Biochemist: The target is a DUF5659 domain-containing protein from Ignavibacteriota: MYKTKDFYLTAVLVLQGYKIKEHINENNKSVFYFEDSEGLRALVQDYFYDKVRVSPHQFQTSIKTVKALMYN

The starting antibody Fv, numbered sequentially along each chain, is: VH: EVQLVQSGAEVKKPGSSVKVSCKASGGTFRNDEMNWVRQAPGQGLEWMGGIIPRFGIANYAQKFQGRVTITADESTSTAYMELSSLRSEDTAVYFCARATLDTDFALDIWGQGTMVTVSS VL: QSVLTQPPSASGTPGLRVTISCSGSSSNFEKLAINWYQHLPGTAPKLLIHSNNNRPSGVPDRFSGSKSGTSASLAISGLQSEDEADYYCAADDWINQAYVFGGGTKLTVL

Co-folded model of the target and the binder:
């Protein structure tokens, strides 16, 4: 599993079609788990080096998706 | 209170395998990350891998990929680490340690350690 | 190889303050929560500080942690002889999916 607490990285991964496999929420903290892959790892690197480009509207939609998991 | 109790010391020959157990008590176990950390004589702490028992899938340090197997049994609240193809440099104290989201996956509870000696 | 760098040794005088540093690359380190462990040989390591500056219950308040930019520090005030130990900074490096320890610092109390 690929684990991240980064809300915006999670939103970028969801935007690009990666599925959240598991979610743990404790004391208003969340961690998200994805199936690990070379494609996912490459996107994570691009995110950290500011190489990701996204549609603002699509990114807003993915943010709502991730927020729904955190508050449900 | 949460406690981690490990299996006893082992003496092994090169080329064999060792399996160390770590029994948790006083906690929920299933969502806790169970990690394995070793310390060879005169050396620092080295992370080997970890597992969340509910997921059943372990992550491994690259150095140990292919030689280490980490598993967990929810019914007995016990985690296991098996290291194969043992060499003399695998002589170390092996610790299990728990991490939870509450402490941002810091290793907050540690087992007492298991000495594994690899000698001819 | 370790991405967390510590001095191999440090020393301090009883009753005074000592600091132990921990550094890493700015792009990864800045995003990581830094933890500190005390390790007395022959015992299990003990968590002193998590999430850069949080002290778990049962850890004396003379232990404190801080983090700024590419550096983190563990401070021990009112230094006592029983504080002589190895100290490790560490992080759950979620970027690389690895738990990482610094090389450790041997603290001597003179």
């Amino acid at each position: 599993m690929y684990k991240t607490k980064d809300f915006y990285l999670t939103a970028v991964l969801v935007l690009q079609g990666y599925k959240i496999k598991e979610h743990i929420n404790e004391n208003n903290k969340s961690v998200f788990y994805f199936e690990d892959s070379e494609g996912l790892r490459a996107l994570v690197q691009d995110y950290f080096y500011d190489k990701v480009r996204v549609s603002p509207h699509q990114f807003q939609t993915s943010i709502k998706t991730v927020k729904a998991l955190m508050y449900n | 209170e949460v406690q981690l109790v490990q299996s006893g010391a082992e003496v092994k020959k090169p080329g064999s395998s060792v399996k160390v157990s770590c029994k948790a008590s006083g906690g929920t176990f299933r969502n806790d990350e169970m990690n394995w950390v070793r310390q060879a004589p005169g050396q620092g702490l080295e992370w080997m891998g970890g597992i969340i028992p509910r997921f059943g899938i372990a992550n491994y340090a690259q150095k140990f990929q292919g030689r280490v197997t980490i598993t967990a049994d929810e019914s007995t609240s016990t985690a296991y680490m098996e290291l194969s193809s043992l060499r003399s440099e695998d002589t170390a104290v092996y610790f299990c340690a728990r991490a939870t989201l509450d402490t941002d996956f810091a290793l907050d509870i540690w087992g007492q350690g298991t000495m594994v000696t690899v000698s001819s | 190889q370790s991405v967390l760098t510590q001095p191999p040794s440090a020393s301090g005088t009883p009753g005074l303050r000592v600091t132990i540093s921990c550094s890493g690359s700015s792009s990864n380190f800045e995003k990581l929560a830094i933890n500190w462990y005390q390790h007395l040989p022959g015992t299990a390591p003990k968590l002193l500080i998590h999430s850069n500056n949080n002290r778990p219950s049962g850890v004396p308040d003379r232990f404190s942690g801080s983090k700024s930019g590419t550096s983190a520090s563990l401070a021990i005030s009112g230094l006592q002889s029983e504080d002589e130990a190895d100290y490790y900074c560490a992080a759950d490096d979620w970027i690389n999916q690895a738990y990482v320890f610094g090389g450790g610092t041997k603290l001597t109390v003179l």

How does it sit?

Structural biologist: The heavy loops cover target strands around I24, V31 and Y33, and their acidic residues meet target K3, K5 and K29. Light CDR-L3 follows target Y2 and K3 and reaches the helix bearing R41 and F48. Every structure and change in binding here is computed, not measured.

Biochemist: What about heavy F55I and I57T, in CDR-H2? F55 lies against target E22, I24 and Y33, while I57 grazes target M1.

Structural biologist: The pair is predicted to be tolerated, ranking level with the start, which remains the baseline. I55 trades target I24 for M1, and T57 still grazes M1. A smaller hydrophobic residue apparently can serve at 55.

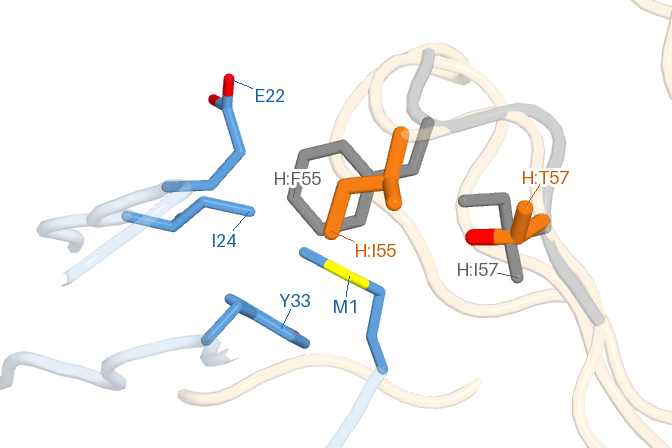
Heavy F55I and I57T near target M1, E22, I24 and Y33, with old side chains gray, new ones orange and target residues blue. In every panel, a dashed line is a polar contact in that particular model; the discussion ignores those that don't recur across predictions.

Biochemist: And heavy F55R with L101R? L101, in CDR-H3, contacts target K5, I24, E26, K29, S30 and V31.

Structural biologist: That ranks far lower, with no reliable placement on the target. Both hydrophobic contacts become charged, and R101 might repel the target lysines.

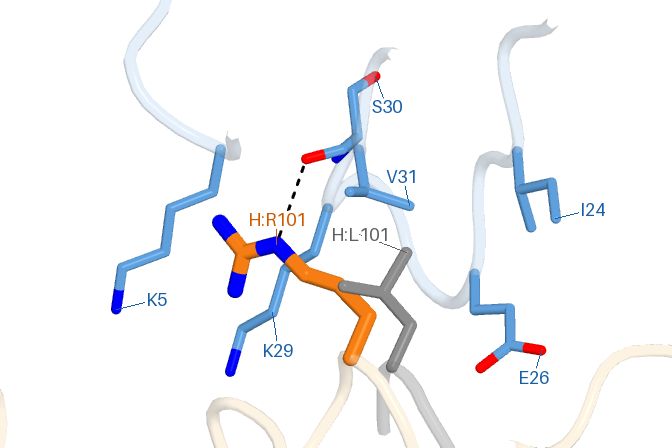
Heavy L101R with target K5, I24, E26, K29 and V31.

Biochemist: Suppose that leucine changes by heavy L101Y, alongside light N96G? N96 only brushes target R41 and Q45.

Structural biologist: The modelled interaction gets weaker, so we keep the baseline. G96 makes a backbone hydrogen bond to target R41, but Y101 retains only K5, K29 and V31, and heavy R54 loses its salt bridge to target E22. The ring may displace neighbouring loops.

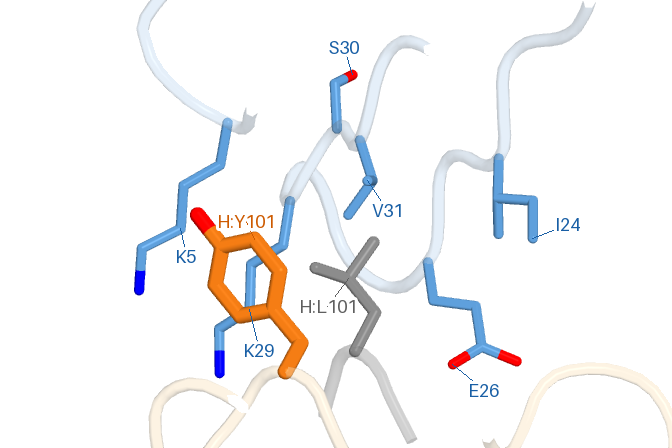
Heavy L101Y with target K5, I24, E26, K29 and V31.

Biochemist: What of heavy D104E and light D92Y? D104 forms salt bridges with target K5 and K29, and D92 with target K3.

Structural biologist: Together they are predicted to improve binding and become the baseline. E104 keeps its bridges and also rests against K29, while Y92 lies along K3 and hydrogen-bonds to it. Both may exploit lysine's hydrocarbon stem as well as its charged tip.

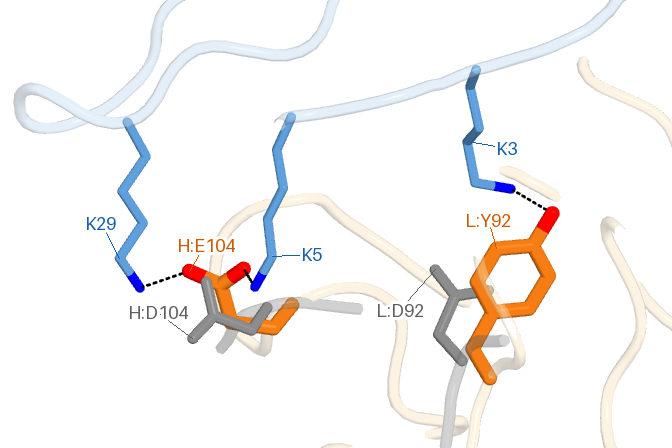
Heavy D104E and light D92Y with target K3, K5 and K29.

Biochemist: Now take heavy E104T and A106S. E104 holds target K5 and K29; A106 has no steady contact.

Structural biologist: This variant is far inferior by the score, and its pose is uncertain. Threonine is short and neutral, so lost charge pairing is a likely cause, though S106 could contribute.

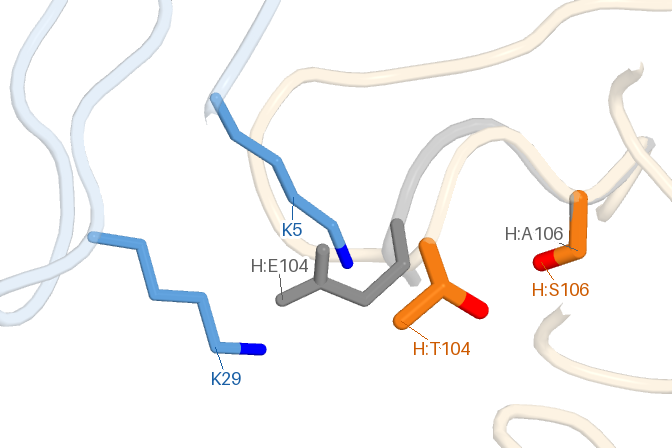
Heavy E104T and A106S, overlaid on the baseline pose, with target K5 and K29.

Biochemist: How about heavy F105Y and light Y92R? Both old rings touch target K3, and F105 also reaches V31.

Structural biologist: They are predicted to be severely damaging, leaving no dependable pose. Arginine may repel K3, and the new hydroxyl at 105 may lack room.

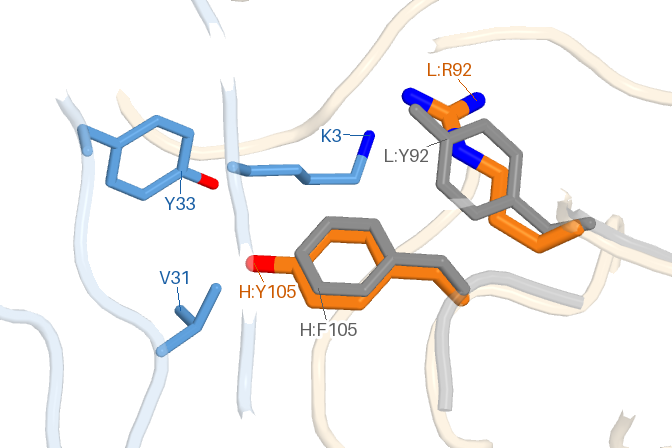
Heavy F105Y and light Y92R, overlaid on the baseline pose, with target K3, V31 and Y33.

Biochemist: And heavy E33G with N59S? E33, in CDR-H1, forms a salt bridge with target K3; N59 now only skims target M1.

Structural biologist: The variant ranks much lower and cannot be placed reliably. I suspect the missing carboxylate, since light 92 no longer offers K3 an acid either.

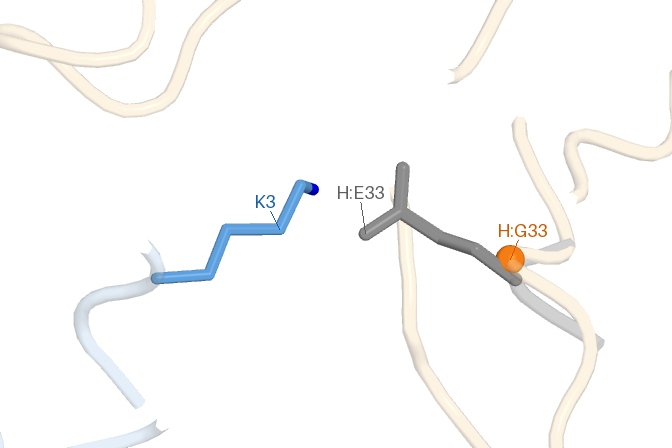
Heavy E33G, overlaid on the baseline pose, with target K3.

Biochemist: Consider heavy D102E and E104I. D102 hydrogen-bonds to target N27 and, through its backbone, K29; E104 pairs with target K5 and K29.

Structural biologist: These are predicted to impair binding greatly, and the docking is unresolved. Isoleucine cannot pair with the lysines, and an acid at 102 apparently fails to compensate.

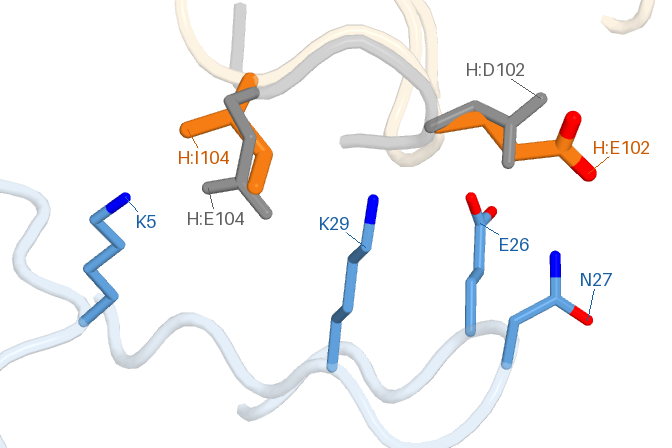
Heavy D102E and E104I, overlaid on the baseline pose, with target K5, E26, N27 and K29.

Biochemist: What if that aspartate by target N27 changes through heavy D102H, with light A98V? A98 makes no lasting target contact.

Structural biologist: The modelled interaction gets stronger, and both mutations join the baseline. H102 keeps the backbone bond to target K29 but loses N27, while V98 stays off the target. The contacts don't explain the gain.

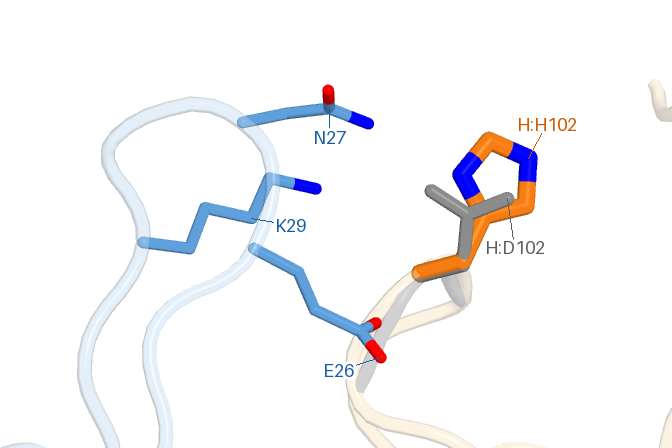
Heavy D102H with target E26, N27 and K29.

Biochemist: Then heavy E33M and L101F? E33 pairs with target K3, and L101 now touches target E26, K29, S30 and V31.

Structural biologist: The pair is far inferior by the score, with no trustworthy pose. Methionine cannot replace the charge, and phenylalanine may fit poorly; either could be responsible.

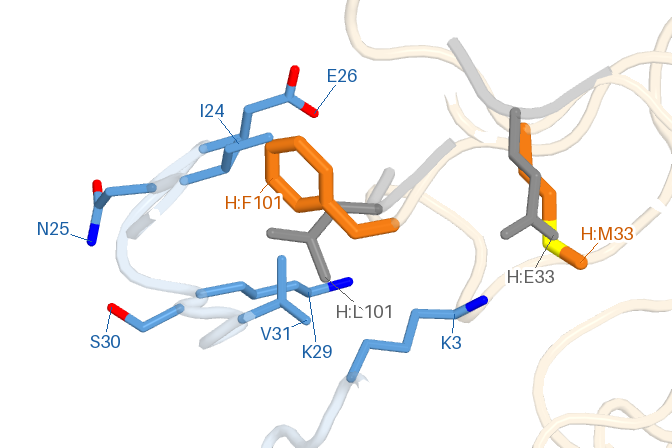
Heavy E33M and L101F, overlaid on the baseline pose, with target K3, E26, K29 and V31.

Biochemist: What about reverting with heavy H102D, plus light I95V? Their backbones bond to target K29 and Y2 respectively, and I95 leans on target F48.

Structural biologist: It ranks about the same, so the baseline keeps H102 and I95. D102 regains target N27, and V95 preserves isoleucine's contacts. Histidine alone may therefore not account for the earlier gain.

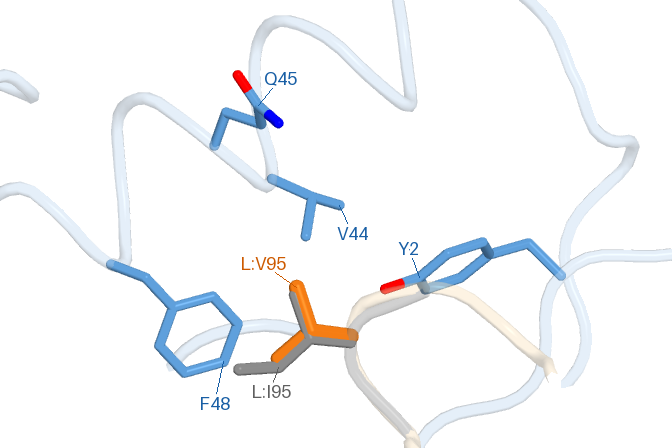
Light I95V with target Y2, V44, Q45 and F48.

Biochemist: And heavy R54V with F105D? R54 forms a salt bridge with target E22, and F105 rests against target K3.

Structural biologist: That is predicted to be highly damaging, and no clear pose emerges. An ion pair and an aromatic surface go together; an extra acid near K3 seemingly cannot make up for them.

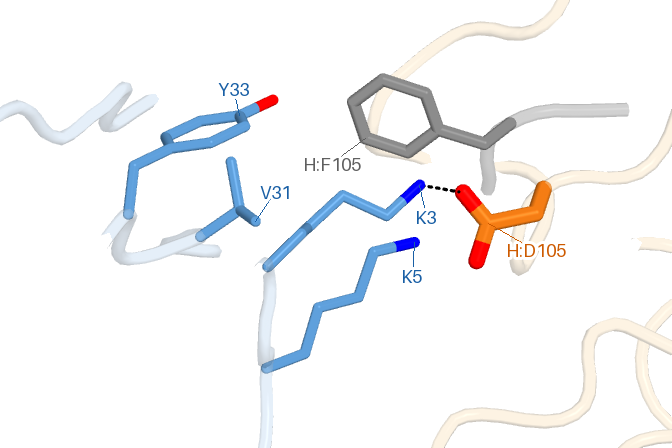
Heavy F105D with target K3, K5, V31 and Y33.

Biochemist: How do heavy F55S and L101Q fare? F55 currently covers target M1, E22 and Y33, and L101 spans E26, K29, S30 and V31.

Structural biologist: The modelled interaction gets much weaker. S55 has no steady contact, and Q101 keeps only target K29 and V31. Polar side chains probably cover these patches poorly.

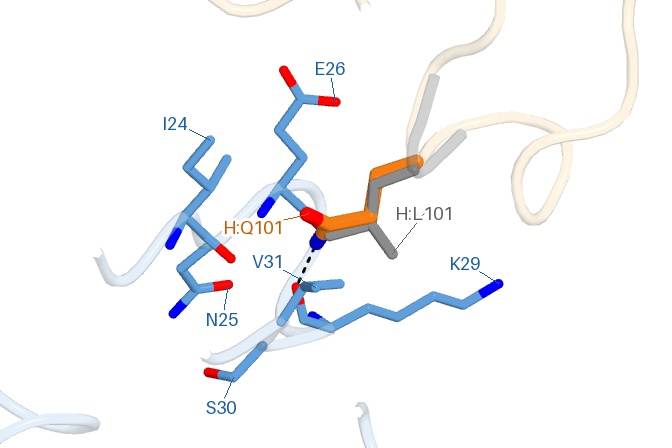
Heavy L101Q with target I24, E26, K29 and V31.

Biochemist: Suppose heavy F55I is paired with R54Q? Both old residues meet target E22, R54 through its salt bridge.

Structural biologist: The variant ranks far lower. I55 keeps phenylalanine's partners, but Q54 offers E22 only a hydrogen bond, and heavy E104 loses target K29. Since F55I was tolerated in another background, the lost arginine is the likelier cause.

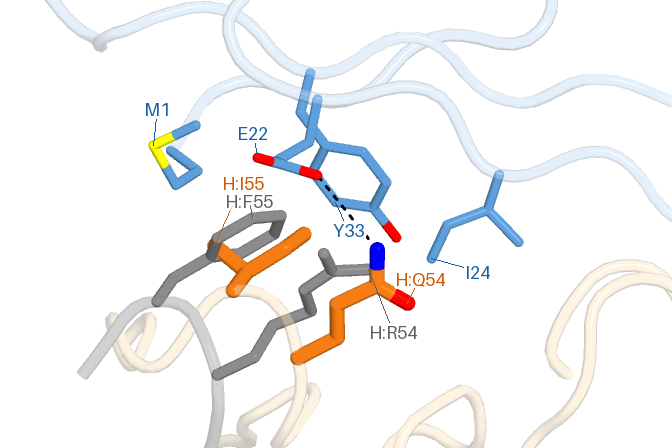
Heavy F55I and R54Q with target M1, E22, I24 and Y33.

Biochemist: What of heavy N59R and light I95P? N59 here bonds to target M1's backbone, while I95 bonds to target Y2 and touches F48.

Structural biologist: They are predicted to impair binding severely, with no settled pose. Proline lacks a backbone NH and could disrupt the pairing with Y2, while arginine may crowd M1.

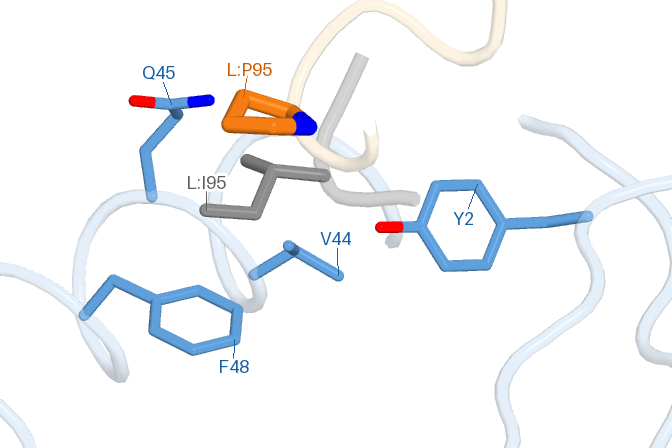
Light I95P, overlaid on the baseline pose, with target Y2, V44, Q45 and F48.

Biochemist: And heavy L101I with light Q97N? L101 touches target E26, K29, S30 and V31; Q97 contacts target Y2, K3 and R41 and bonds to K3's backbone.

Structural biologist: This is predicted to be advantageous and becomes the baseline. I101 meets target K5, K29 and V31, and N97 retains Y2 and the K3 backbone bond. Heavy H102 gains a hydrogen bond to target E26, and heavy F55 regains I24. Subtle reshaping may seat the loops better, though neither mutation is isolated.

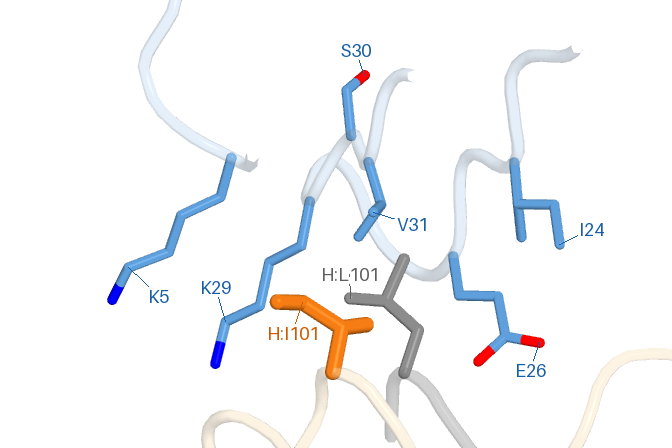
Heavy L101I with target K5, I24, E26, K29 and V31.

Biochemist: Which design is best overall?

Structural biologist: That one, ranking far higher than the start. It carries heavy L101I, D102H and D104E, and light D92Y, Q97N and A98V: VH: EVQLVQSGAEVKKPGSSVKVSCKASGGTFRNDEMNWVRQAPGQGLEWMGGIIPRFGIANYAQKFQGRVTITADESTSTAYMELSSLRSEDTAVYFCARATIHTEFALDIWGQGTMVTVSS VL: QSVLTQPPSASGTPGLRVTISCSGSSSNFEKLAINWYQHLPGTAPKLLIHSNNNRPSGVPDRFSGSKSGTSASLAISGLQSEDEADYYCAAYDWINNVYVFGGGTKLTVL

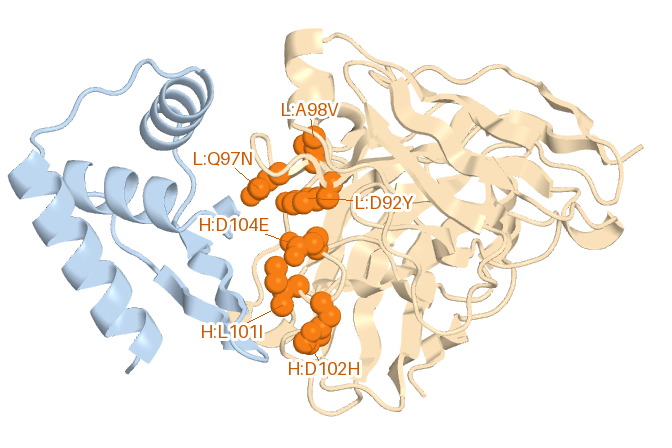
The final complex, with target pale blue, binder pale orange and mutated side chains as orange spheres.

Biochemist: So what does this target want?

Structural biologist: The predictions favor complementary charges: glutamates at heavy 33 and 104 for target K3 and K5, and arginine at heavy 54 for target E22. Around these they favor phenylalanine at heavy 105 and tyrosine at light 92 against K3, a hydrophobic residue at heavy 55 over target Y33, and a branched aliphatic one at heavy 101 by target V31. Light W94 and isoleucine or valine at light 95 supply backbone bonds to target Y2, with light N97 bonding to K3's backbone. Heavy 102 accepts histidine or aspartate.

They disfavor removing those charges, arginine beside the target lysines, polar or aromatic residues at heavy 101, and proline at light 95. Because mutations come in pairs, each individual preference remains an inference.